Client: The target is mouse eosinophil cationic protein 2.

Target sequence: LGQTPSQWFAIQHINNNANLQCNVEMQRINRFRRTCKGLNTFLHTSFANAVGVCGNPSGLCSDNISRNCHNSSSRVRITVCNITSRRRTPYTQCRYQPRRSLEYYTVACNPRTPQDSPMYPVVPVHLDGTF

Starting minibinder: MSRLQIMARAIGRVVKNDKRAREELAEYVNEVFETQTAAAERRLARAIRRLMTPAQLRRYARDMREIRENDDDDDR

Modelled complex:
């Protein structure tokens, strides 16, 4: 659609709001999707920090195929929003239970697309996990 | 998730227990990541058809649709 893979990564996973409320912050994601996402992780960090993680050593992603994954050097606060509403709930009314923790994270990184800012030649496009 | 990341995830699920196919397909997938060329993408597409059984290809097609429809980063 209108967003690049890295822009979509940022919409889903970058949110440094200390008082993040899942029911509020998931609305944007669900509006883009037109459905309720079942589970989503927000990293309480900046996009620039996630770009910096792309400079760390590369390794195998969880798909056991891709080798463009990179682990963060330190843990960050995260909020995992896990859906509590019914599967057929309209996408504007999805409800979530938050779980907060301090975790390392893994991102997959690709060269930017032409529609991305030229400031970052290599950008995160996928949150592969936390640990 | 990018289109290639979706493909890689589907491939990984389908060939999880097929070591030869997994190792060969991983080389094609990562060549596409490295080069970002249509030629590499065509080589990957041909390798998928060559290295997967008919049953694996049906599962691959199903998994591609499922992963795309469930958002690129579902369960993350």
């Amino acid at each position: 659609l209108g967003q690049t893979p890295s822009q979509w990564f940022a919409i889903q996973h970058i949110n440094n709001n200390a008082n993040l409320q899942c029911n509020v912050e998931m609305q944007r994601i669900n509006r883009f999707r037109r459905t309720c996402k079942g589970l989503n992780t927000f990293l309480h960090t900046s996009f620039a920090n996630a770009v910096g993680v792309c400079g760390n050593p590369s390794g195998l992603c969880s798909d056991n195929i891709s080798r463009n994954c990179h682990n963060s050097s330190s843990r960050v606060r995260i909020t995992v929003c896990n859906i509590t509403s019914r599967r057929r709930t309209p996408y504007t009314q999805c409800r979530y239970q938050p779980r907060r923790s301090l975790e390392y994270y893994t991102v997959a990184c690709n060269p930017r697309t032409p529609q991305d800012s030229p400031m970052y030649p290599v950008v995160p496009v996928h949150l592969d996990g936390t640990f | 998730m990018s289109r290639l990341q979706i493909m890689a995830r589907a491939i990984g699920r389908v060939v999880k227990n097929d070591k030869r196919a997994r190792e060969e397909l991983a080389e094609y997938v990562n060549e596409v990541f490295e080069t970002q060329t249509a030629a590499a993408e065509r080589r990957l597409a041909r390798a998928i058809r060559r290295l997967m059984t008919p049953a694996q290809l049906r599962r691959y097609a199903r998994d591609m649709r499922e992963i795309r429809e469930n958002d690129d980063d579902d369960d993350r």

Consultant: All structures and outcomes here are computed predictions, untested by experiment.

Client: I'm curious whether Gln5→Arg/Phe33→His/Glu34→Arg in the binder leaves the target bound more firmly.

Consultant: Yes, far more firmly in the prediction, making this the baseline. In the first helix, Arg5 trades glutamine's hydrogen bond to target Asn68 for one to target His126. In the second, His33 lies against target Ser66 and Asn68 as phenylalanine did, loses target Asn110, and uses its polar ring to hydrogen-bond to Ser66. Arg34 only grazes target Pro111. The new bonds plausibly help, but no change is isolated.

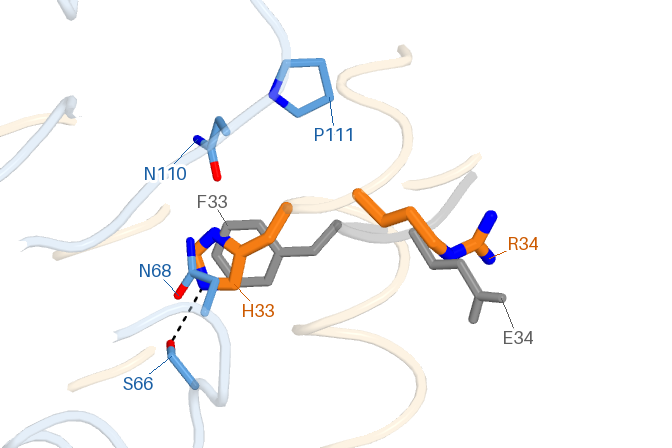
Phe33→His and Glu34→Arg near target Ser66, Asn68, Asn110 and Pro111, with old side chains gray, new ones orange and target residues blue. Here and below, any dashes link polar atoms that lie close in one sampled model; some don't hold up in repeat predictions, and the text doesn't count them.

Client: Is Leu4→Val/Arg9→His/Gln36→Gly/Glu41→Arg an upgrade?

Consultant: Yes, a predicted upgrade, and all four carry forward. His9, in the first helix, rests against target Asp63, which arginine scarcely reached, and binder Ala8 meets target Ile65. Gly36 gives up a loop contact with target Asn110, while positions 4 and 41 make no lasting contact. A closer fit of the first helix may explain it.

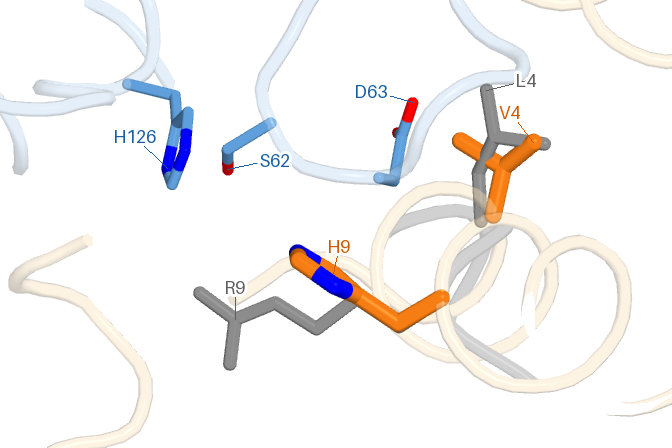
Arg9→His and Leu4→Val with target Ser62, Asp63 and His126.

Client: Gain, loss or no change from Ala45→Gly/Asp74→Leu?

Consultant: A slight predicted gain, so this becomes the baseline. Position 45, in the third helix, is off the interface. In the fourth, Leu74 forfeits aspartate's hydrogen bonds to target Trp8 and Gln12 and merely brushes target His126. Binder Asp72 and Asp75 now engage target Lys37, which may compensate.

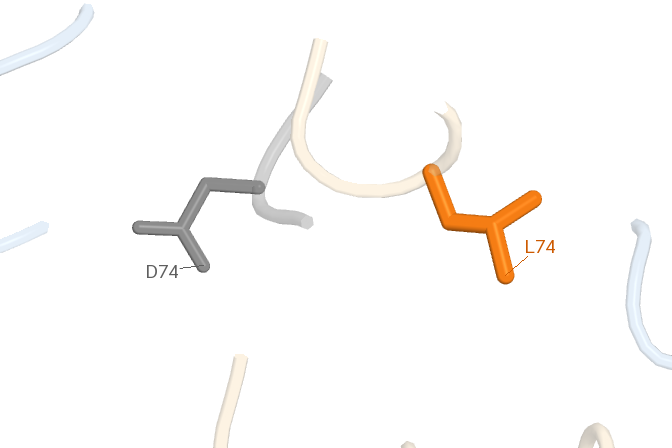
Asp74→Leu, with the old binder laid onto the new pose and no target residue near enough to draw.

Client: Judge the Val29→Leu/Arg34→Trp candidate: does binding drop?

Consultant: Yes, predicted binding drops sharply, and the baseline stays. In its second helix, Val29 sits against target Ile65 and Arg34 is peripheral. With both enlarged, the binder has no reliable placement. Crowding near Ile65 is possible, but there are no trustworthy contacts to show it.

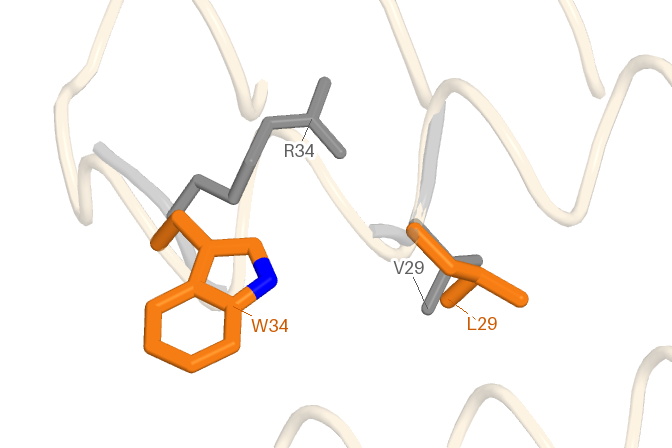
Val29→Leu and Arg34→Trp, with the old binder overlaid on the new pose and no target residue within drawing range.

Client: Does Val4→Ile/Met7→Gln/His33→Asn/Ala61→Glu hold the target more firmly than the baseline?

Consultant: No, less firmly, as modelled. Of these positions, only 33 steadily touches the target. Asn33 keeps the hydrogen bond to target Ser66 but no longer lies against it, suggesting that the ring offers more than a bond. Binder Asp75 also loses its salt bridge to target Lys37, so the cause may be shared.

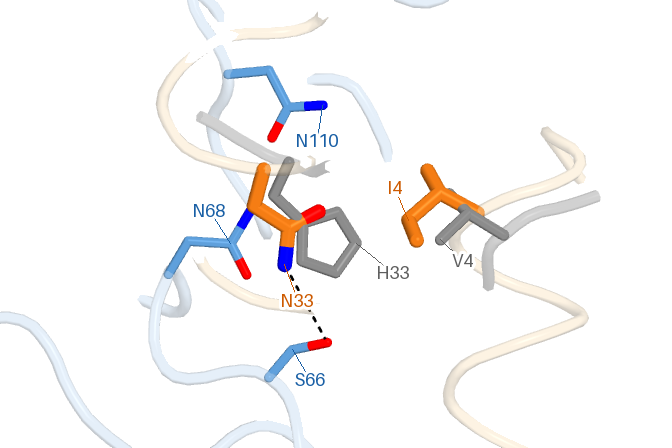
His33→Asn and Val4→Ile with target Ser66, Asn68 and Asn110.

Client: Is Arg5→Leu/Asp72→Tyr/Arg76→Ile an upgrade?

Consultant: No, a predicted downgrade. Two salt bridges disappear: binder Arg5 to target Asp63, and binder Asp72 to target Arg33. Tyr72 also lets go of target Lys37 and Gly38. At the binder's tip, Ile76 keeps the backbone bonds to target Thr41 and shifts from target Leu39 to Leu127 and Gly129. Lost charge pairing may matter, although binder Asp71 takes over the bridge to target Arg33.

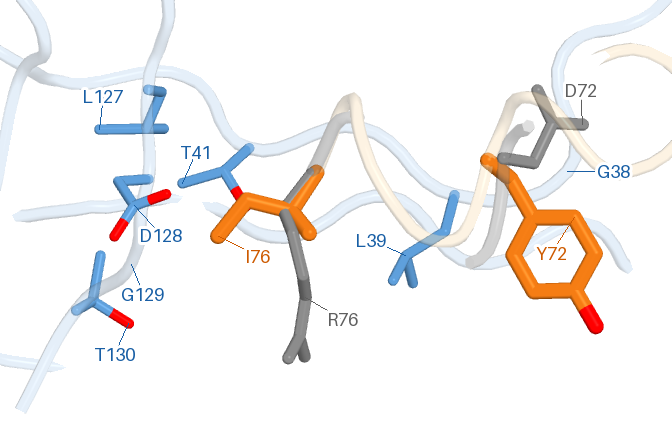
Arg76→Ile and Asp72→Tyr with target Gly38, Leu39, Thr41, Leu127 and Gly129.

Client: Gain, loss or no change from Asn30→Gln/Arg76→Asn?

Consultant: A computed loss. Gln30, in the second helix, still bonds to the backbone of target Ile65 and Arg67. Asn76 still holds target Thr41 and adds bonds to the backbone of target Leu127 and Asp128. However, binder Ala8 and Ile11 both leave target Ile65. Perhaps the longer glutamine preserves its bonds at the expense of nearby nonpolar packing.

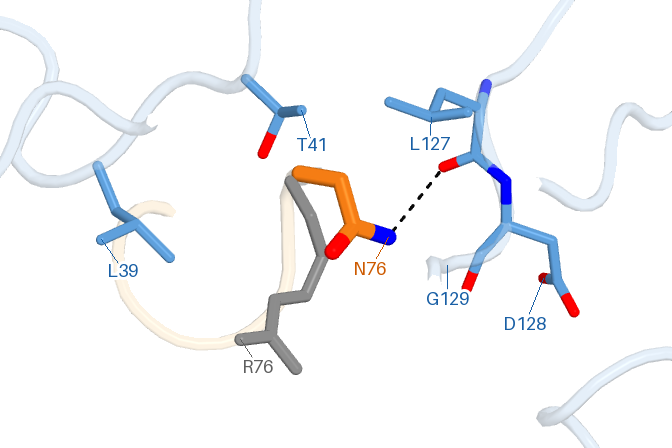
Arg76→Asn with target Leu39, Thr41, Leu127 and Asp128.

Client: Judge Arg5→Tyr/His33→Gln/Arg76→Gln: does binding drop?

Consultant: Yes, it is predicted to drop steeply. Tyr5 hydrogen-bonds to target His126 and Asp128 but, being neutral, cannot form a salt bridge with target Asp63. Gln33 keeps the bond to target Ser66 without the ring's snug fit against it and target Asn68. Gln76 preserves arginine's contacts, so the other two changes are likelier causes.

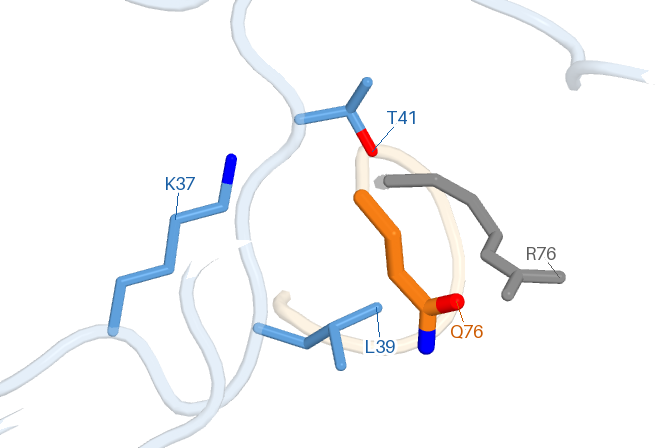
Arg76→Gln with target Lys37, Leu39 and Thr41.

Client: I'd like to know whether His9→Arg/His33→Tyr/Arg43→Ala binds more firmly than the baseline.

Consultant: No, less firmly, by prediction. Tyr33 reproduces histidine's contacts, and position 43 has none. Arg9, however, hardly reaches target Asp63, and binder Arg5 and Ala8 lose that residue too. Either the longer arginine or the larger ring could be displacing the first helix.

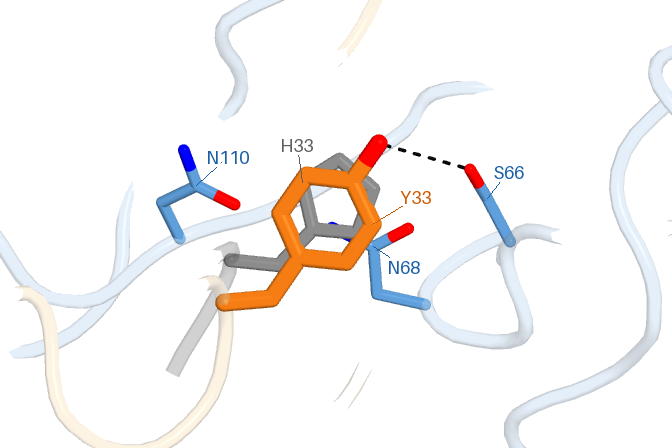
His33→Tyr with target Ser66, Asn68 and Asn110.

Client: Is His33→Gln/Asp75→Ser an upgrade?

Consultant: No, a large predicted downgrade. Gln33 again retains only its hydrogen bond to target Ser66, and neighboring binder Asn30 loses part of its hold on that loop. In the tail, Ser75 gives up the salt bridge and backbone bond to target Lys37. Both patches suffer, so neither change can take all the blame.

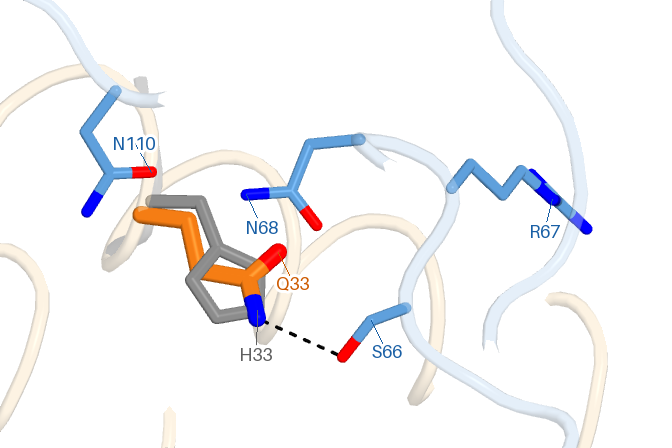
His33→Gln with target Ser66, Arg67, Asn68 and Asn110.

Client: Gain, loss or no change from His9→Lys/Asp75→Leu?

Consultant: Essentially no predicted change, and the baseline stays. Lys9 only skims target Asp63, and binder Arg5 loses its bridge there. Leu75 exchanges target Lys37 for contact with target Leu39 and Asn40, while binder Asp71 pairs with target Arg33. Apparently new contacts can offset the lost salt bridges.

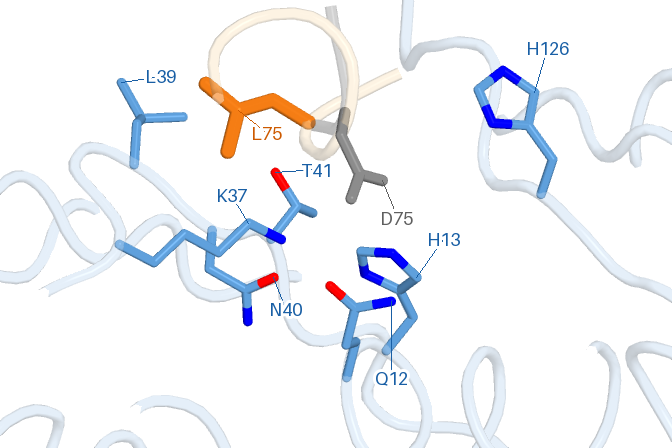
Asp75→Leu with target residues including Lys37, Leu39 and Asn40.

Client: Judge Ile11→Phe/Arg34→Lys/Asp75→Leu: does binding drop?

Consultant: Yes, modelled binding falls a long way, and no dependable arrangement emerges. Leu75 is tolerated in the previous candidate, and Arg34 is marginal to the interface. Suspicion therefore falls on Phe11, which puts a bulky ring where isoleucine meets target Ile65, though that remains an inference.

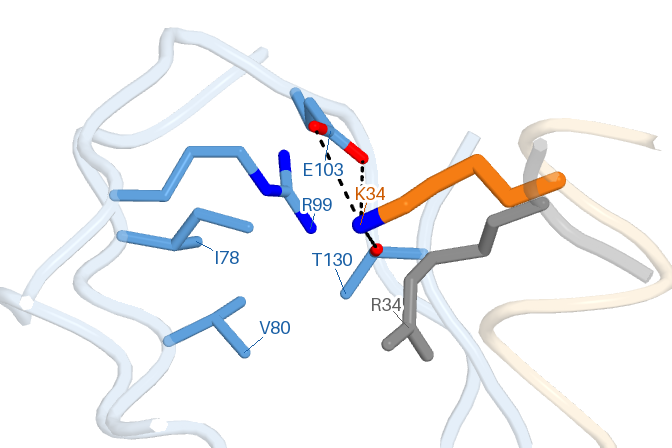
Arg34→Lys, with the old binder laid onto the new pose, near target Ile78, Val80, Arg99, Glu103 and Thr130.

Client: Does His33→Asp/Arg76→Ala leave the target bound more firmly?

Consultant: No, far less firmly in the prediction. Asp33 touches target Asn68 but loses target Ser66 entirely, and binder Ala8 and Val29 slip off target Ile65. Ala76 moves from target Leu39 to Leu127 and keeps the bonds to target Thr41, which need only its backbone. A short, charged side chain seems a poor substitute for the ring at 33.

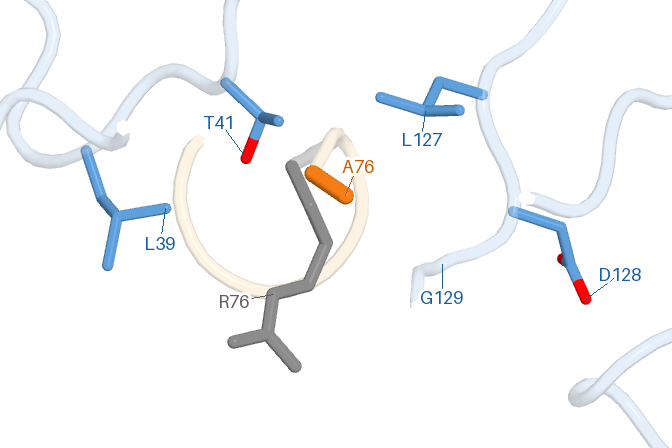
Arg76→Ala with target Leu39, Thr41 and Leu127.

Client: Is Gly12→Ala/Val29→Ile/His33→Arg/Arg76→Gln an upgrade?

Consultant: No, a large computed downgrade, with the binder's position too uncertain to read contacts. In the baseline, Gly12, Val29 and His33 all face the target loop from Asp63 to Asn68. Enlarging all three may leave that loop too little room.

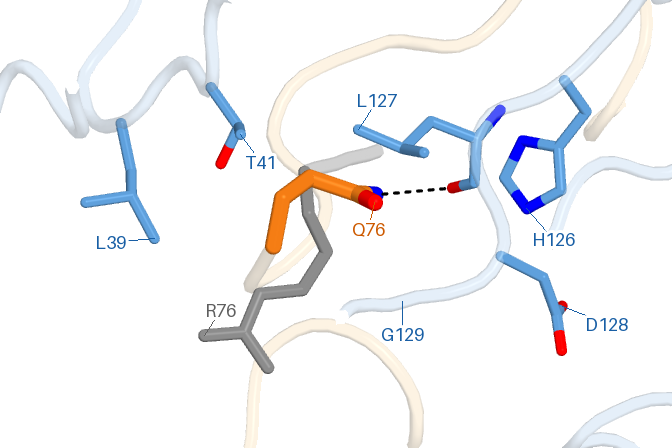
Arg76→Gln with target Leu39, Thr41, His126 and Leu127.

Client: Gain, loss or no change from Arg5→Asn/Gly12→Asn/Arg76→Ile?

Consultant: A predicted loss. Asn5 stays against target His126 without the bridge to target Asp63, and Ile76 again holds target Thr41. Asn12 presses on target Asp63 and Ile65, which glycine only grazed, but binder Ile11 loses Ile65. Filling that space may simply displace an existing contact.

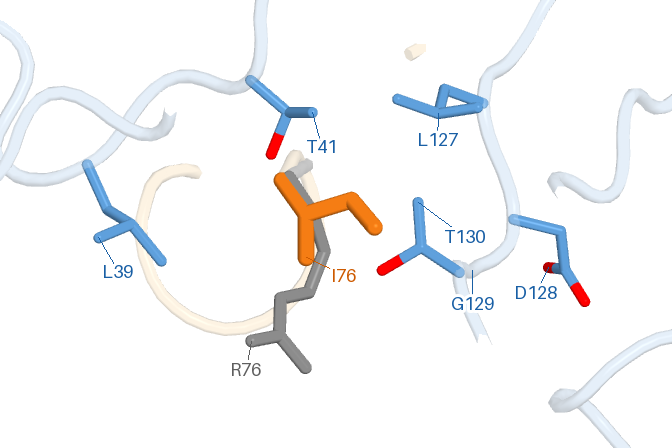
Arg76→Ile with target Leu39, Thr41, Leu127 and Gly129.

Client: Judge Arg5→Tyr/Gly12→Ala/His33→Arg: does binding drop?

Consultant: Yes, expected binding drops heavily, and no credible docking remains to explain why. The candidate removes the charge facing target Asp63 and the ring against target Ser66. It shares Ala12 and Arg33 with an earlier candidate that also lacks a clear placement, which casts doubt on that pair without separating them.

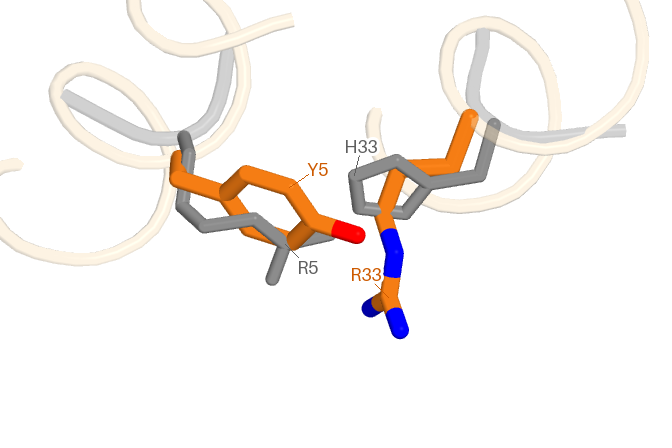
Arg5→Tyr and His33→Arg, with the old binder overlaid on the new pose and no target residue close enough to draw.

Client: Which design comes out best overall?

Consultant: The third candidate, predicted to bind far better than the start, with a confidently modelled interface. It carries Leu4→Val/Gln5→Arg/Arg9→His/Phe33→His/Glu34→Arg/Gln36→Gly/Glu41→Arg/Ala45→Gly/Asp74→Leu.

Final sequence: MSRVRIMAHAIGRVVKNDKRAREELAEYVNEVHRTGTAAARRRLGRAIRRLMTPAQLRRYARDMREIRENDDDLDR

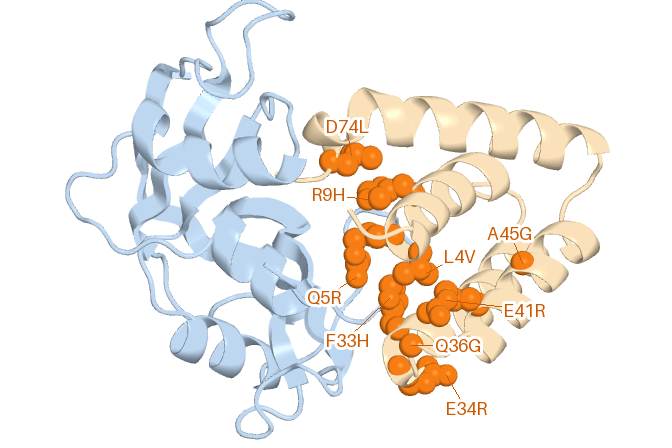
The whole final complex, with the target pale blue, the binder pale orange and side chains that differ from the start as orange spheres.

Client: What does this target want from a binder?

Consultant: The predictions favor a close fit around the target loop from Asp63 to Asn68, though every preference is inferred from grouped changes. Modest nonpolar side chains, binder Ala8, Ile11 and Val29, surround target Ile65, while binder Asn30 bonds to the loop's backbone. Histidine is favored at binder position 33, combining ring contact with a hydrogen bond to target Ser66. Binder Arg5 spans target Asp63 and His126, with binder His9 alongside. Every candidate replacing His33 or Arg5 fares worse.

At the second patch, the predictions favor an acidic binder tail: Asp72 pairs with target Arg33 and Asp75 with target Lys37, although leucine can be tolerated at 75. Binder residue 76 holds target Thr41 through its backbone, and no candidate replacing its arginine improves matters.

They argue against added bulk at binder positions 11, 12, 29 and 30, and against accepting extra hydrogen bonds at the cost of packing around target Ile65.